# Designing a nanobody against Thermomicrobium roseum MutM

The target is formamidopyrimidine-DNA glycosylase (MutM) from Thermomicrobium roseum, an enzyme that removes oxidized bases from DNA. The site considered here spans loops, strands and helices, and mixes hydrophobic and charged side chains.

Target sequence: PELPEVETIRRTLAPVLIGALVIGALRGEHPEDILLDPWPVFARRVRRHRIVALERRGKYLAARFEDGDRLVIHLGMTGELRLSHPATAPGKHCHLALVLRSLRPLPPSLVDQRQRFLLRYLDIRRFGRIALLDQAGWETFTARLGPEPLDPTLDPRALWSRLRERRTAIKAALLDQALLAGIGNIYADEALFQARLHPARRCQTLSLDEVERLLVALRTVLSAAIENAGTTIRDYRDGQGRAGSFQSRLQVYGKPAGTPCPRCGTGLARIRIAGRSSVFCPRCQPLH

Starting nanobody: EVQLVESGGGLVQPGGSLRLSCAASGFTFSDYEMGWFRQAPGQEREFVAAITRSGDSTDYSDSAKGRFTISRDNAKNTVYLQMNSLKPEDTGVYFCARGIWEYFSWGMDVWGQGTQVTVSS

Residues are numbered sequentially along each chain, without an antibody numbering scheme. However plausible they look, all structures and outcomes here are computed rather than measured. Each trial mutates the best design so far, the incumbent. The first incumbent is the starting nanobody, which cannot be placed reliably on the target.

## Trial 1

Is the nanobody predicted to bind better with S54Y?

Prediction: No, it fares just as poorly. Swapping a small serine for an aromatic tyrosine in CDR2 leaves the binder without a dependable pose, and the incumbent stays.

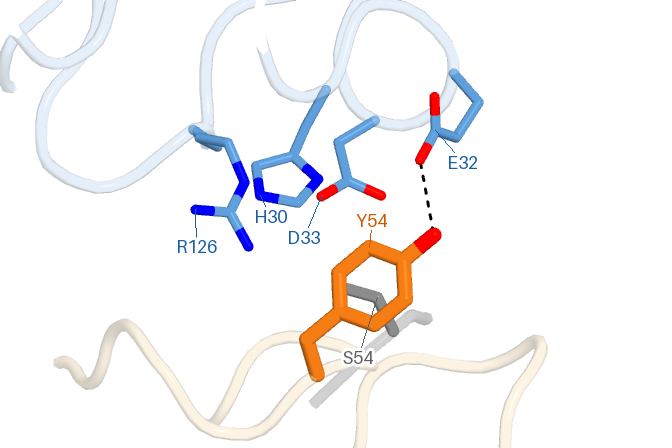
S54Y is shown with the old side chain gray, the new one orange, and target His30, Glu32, Asp33 and Arg126 blue. Dashes in these pictures mark polar contacts in a single prediction; the text follows the consensus of the predictions, so the two can differ.

## Trial 2

In what direction, if any, would I100T move predicted binding?

Prediction: None; it stays equally poor. A smaller, more polar residue in CDR3 still gives no trustworthy interface to interpret, and the mutation is dropped.

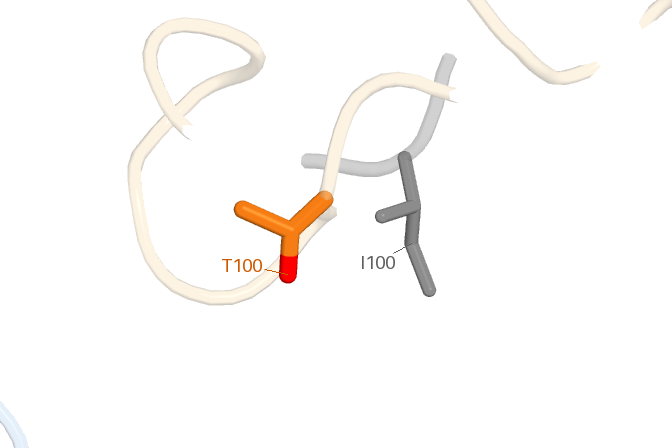
I100T is shown, with no target residue near enough to draw.

## Trial 3

Does E33Q weaken or strengthen modelled binding?

Prediction: It strengthens it greatly. The binder now adopts a credible pose, with Gln33 in CDR1 resting against target Phe127. Glutamine is about the size of glutamate, so the likely benefit is removing a charge that is costly to bury beside an aromatic ring. This design becomes the incumbent.

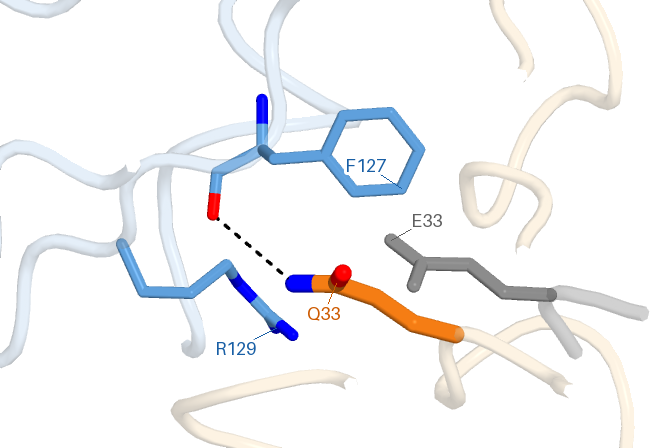
E33Q is shown with target Phe127 and Arg129.

## Trial 4

What do S54H, D59E and W106I do to computed binding?

Prediction: They weaken it severely. In the incumbent, binder Ser54 hydrogen-bonds to target Asp33, while binder Asp59 forms a salt bridge with target Arg125 and touches Phe127. Binder Trp106 lies against target Leu145, Asp176, Gln177 and Ala178, hydrogen-bonding to Asp176. The mutant has no reliable placement and is discarded. Any of the three changes could be responsible.

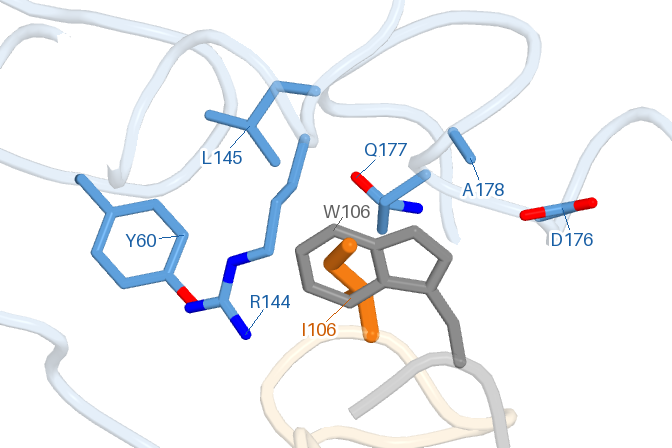
W106I is shown with target Tyr60, Arg144, Leu145, Asp176, Gln177 and Ala178.

## Trial 5

Is binding expected to be better with Q33T, F104Y and S105L?

Prediction: No, worse. Binder Thr33 keeps the contact with target Phe127 and adds a hydrogen bond to Arg129. In CDR3, Tyr104 meets target Arg276 as phenylalanine does, and neither residue at 105 holds a contact. Elsewhere, some contacts form, but binder Trp101 loses its packing against target Leu36 and its backbone hydrogen bond to His74, which may contribute to the decline. The incumbent stays.

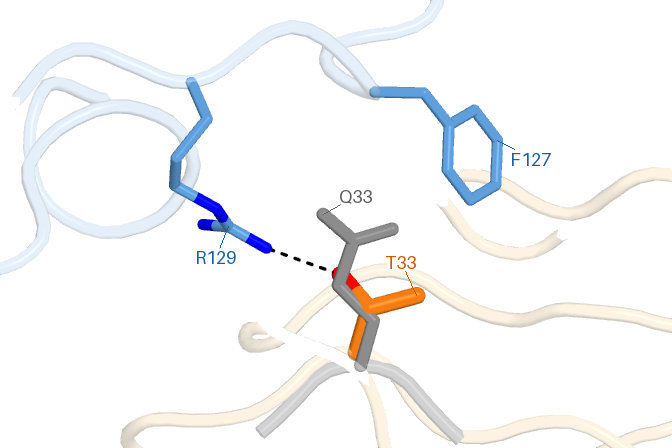
Q33T is shown with target Phe127 and Arg129.

## Trial 6

Which way, if any, would Q33T, F104Y and S105D move predicted binding?

Prediction: Slightly upward. Binder Thr33 and Tyr104 make the same contacts as in trial 5, and binder Glu102 gains a hydrogen bond to target His74 in both trials. This time, binder Trp101 keeps its contacts.

The two variants differ only at binder position 105, so aspartate outperforms leucine there despite having no lasting target contact. Perhaps a polar residue better supports the loop's shape. All three mutations are carried forward.

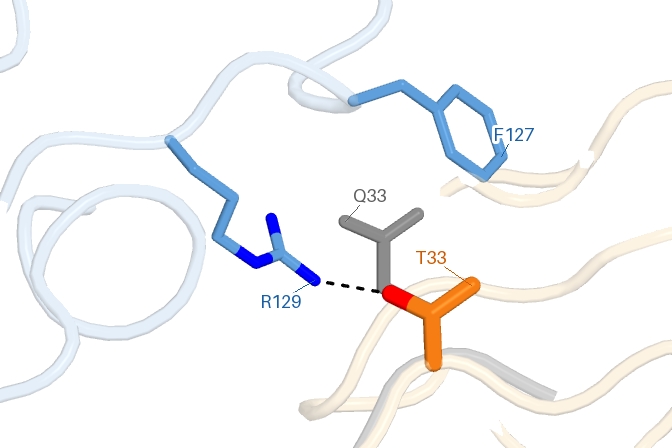
Q33T appears alongside target Phe127 and Arg129.

## Trial 7

Do G99S and D105E weaken or strengthen modelled binding?

Prediction: Neither; it is about steady. These CDR3 positions make no persistent target contact before or after. Binder Asp56 gains packing against target Arg126, while binder Trp101 loses it against target Leu36. The incumbent stays.

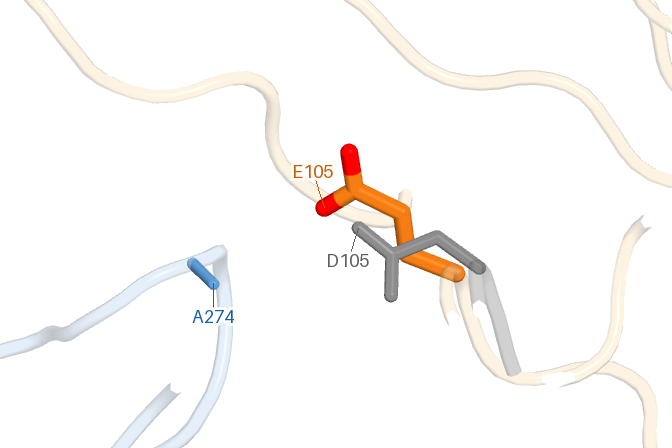
D105E is shown with target Ala274.

## Trial 8

What do G99S, I100P and D105E do to computed binding?

Prediction: They weaken it sharply. Only I100P separates this variant from trial 7. Binder Pro100 keeps the backbone hydrogen bond to target Arg129 but loses isoleucine's packing against Leu36, and neighbouring Trp101 loses its backbone bond to target His74. Proline's ring restricts the backbone and probably distorts CDR3. A new salt bridge from binder Glu105 to target Lys59 does not compensate, and the variant is dropped.

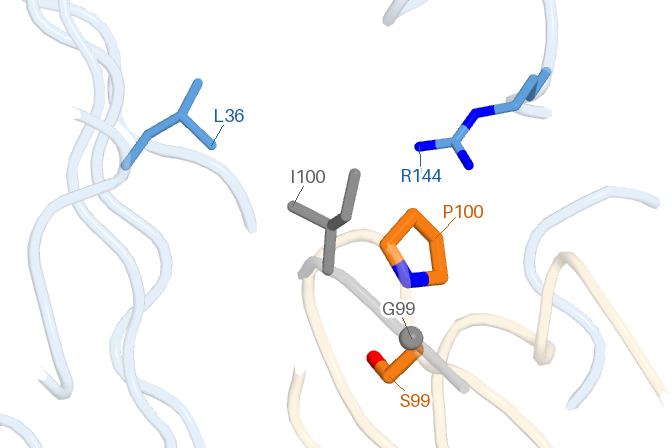
I100P and G99S are shown with target Leu36 and Arg144.

## Trial 9

Is the nanobody predicted to bind better with T33M, K65E and I100E?

Prediction: Yes, slightly. Binder Met33 gives up threonine's hydrogen bond but lies against both target Phe127 and Arg129, which may suit its long, nonpolar side chain. Binder Glu100 preserves isoleucine's contacts with target Leu36 and Arg129, and framework position 65 has no steady partner either way. Binder Trp101 and Glu102 lose hydrogen bonds to target His74. No single mutation can be credited, and all three enter the incumbent.

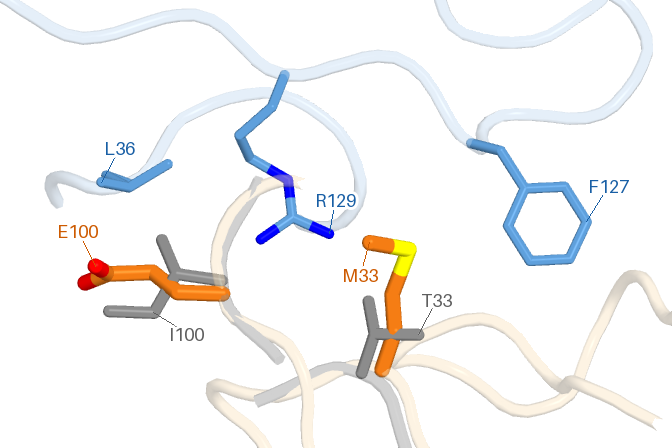
T33M and I100E are shown with target Leu36, Phe127 and Arg129.

## Trial 10

In what direction, if any, would G99S, E100I and D105E move predicted binding?

Prediction: It essentially stays put. Binder Ile100, like glutamate, touches target Leu36 and bonds through its backbone to Arg129, suggesting that charge matters little here. Binder Ser99 only grazes that arginine, and Glu105 finds no steady partner. The incumbent stays.

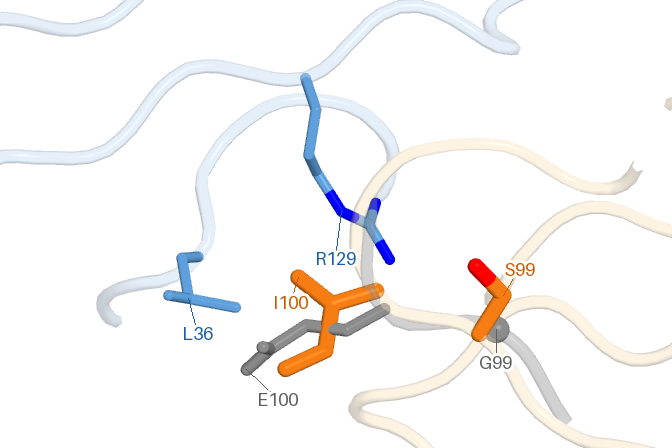
E100I and G99S are shown with target Leu36 and Arg129.

## Trial 11

Do G99S, E100T and D105E weaken or strengthen modelled binding?

Prediction: Neither, to any notable degree. Binder Thr100 keeps the same two contacts, as fits a position that bonds through its backbone. Binder Asp62 gains a salt bridge with target Arg272 without evident overall benefit. The incumbent is retained.

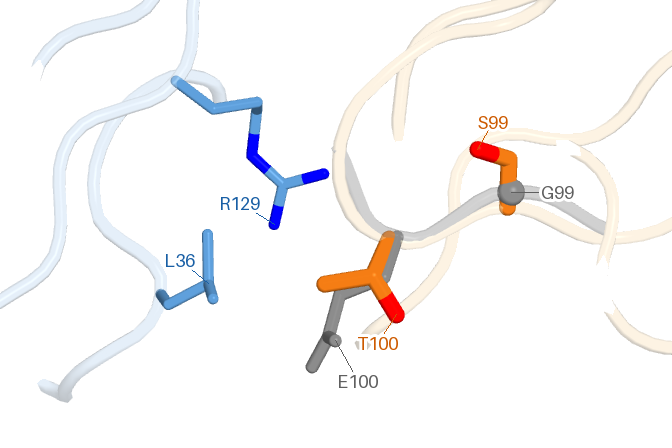
E100T and G99S are shown with target Leu36 and Arg129.

## Trial 12

What do D59Y and Y103E do to computed binding?

Prediction: They weaken it greatly. Binder Tyr59 touches target Met77, Arg125 and Phe127 but forfeits aspartate's salt bridges with Arg125 and Arg276. Binder Glu103 pairs with target Arg276 and touches Met77, but loses tyrosine's packing against Phe127. The new contacts seem poor substitutes, though the mutations' separate effects are unknown. Neither is kept.

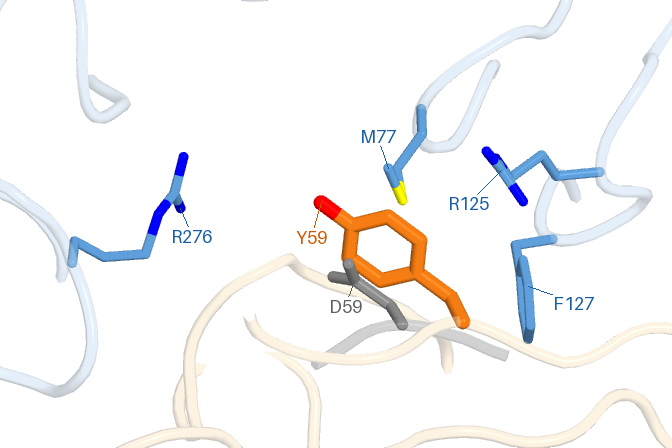
D59Y is shown with target Met77, Arg125, Phe127 and Arg276.

## Trial 13

Is binding expected to be better with Y103D?

Prediction: No, far worse. With a short, charged aspartate replacing the ring that meets target Phe127, the binder no longer has a credible pose. Both variants with an acid at 103 fare badly, suggesting that this aromatic packing anchors the interface. The incumbent stays.

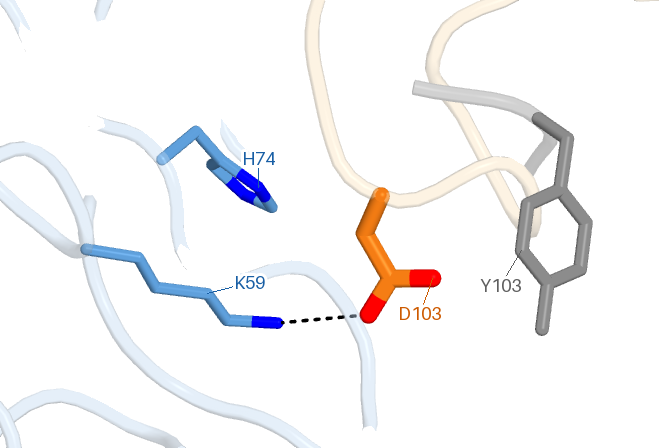
Y103D is shown with target Lys59 and His74, the old binder overlaid on the new pose.

## Trial 14

Which way, if any, would D105E move predicted binding?

Prediction: Neither way; it stays about level. Glutamate keeps the charge and adds one carbon, and neither side chain engages the target steadily. The incumbent keeps Asp105.

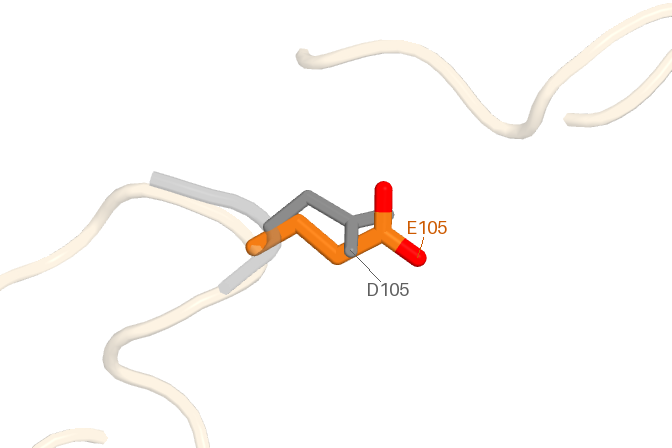
D105E is shown, with no target residue near enough to draw.

## What this target wants from a binder

The best design comes from trial 9 and differs from the start by E33M, K65E, I100E, F104Y and S105D. It is predicted to bind far better than the start, with a confidently modelled interface.

Final nanobody: EVQLVESGGGLVQPGGSLRLSCAASGFTFSDYMMGWFRQAPGQEREFVAAITRSGDSTDYSDSAEGRFTISRDNAKNTVYLQMNSLKPEDTGVYFCARGEWEYYDWGMDVWGQGTQVTVSS

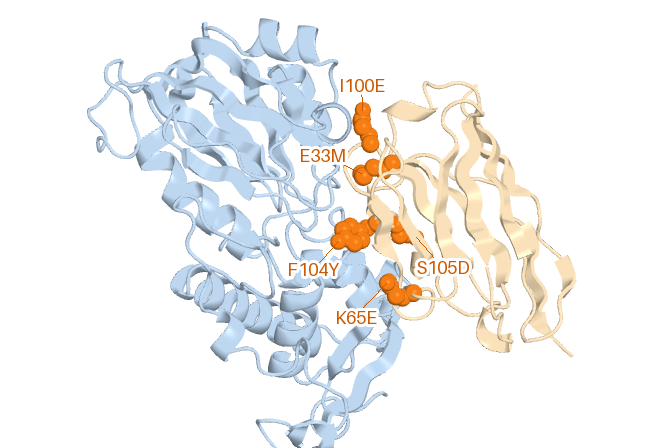
The final complex shows the target in pale blue, the binder in pale orange, and side chains changed from the start as orange spheres.

The predictions favor surrounding target Phe127 with an uncharged residue at binder position 33 and an aromatic ring at 103. They also favor keeping binder Asp59, which pairs with target Arg125 and Arg276, although it is never mutated alone. The same caution applies to binder Ser54 and Trp106. Binder Trp101 sits in a largely hydrophobic patch including target Leu36, Tyr60, Val72 and Phe141, while framework Glu46 pairs with target Arg272; both look useful but are untested.

Binder position 100 accepts isoleucine, threonine or glutamate, and 105 accepts either acid. The predictions argue against glutamate at 33, proline at 100, an acid at 103 and leucine at 105. Even at this arginine-rich site, they favor keeping negative charge away from binder positions 33 and 103.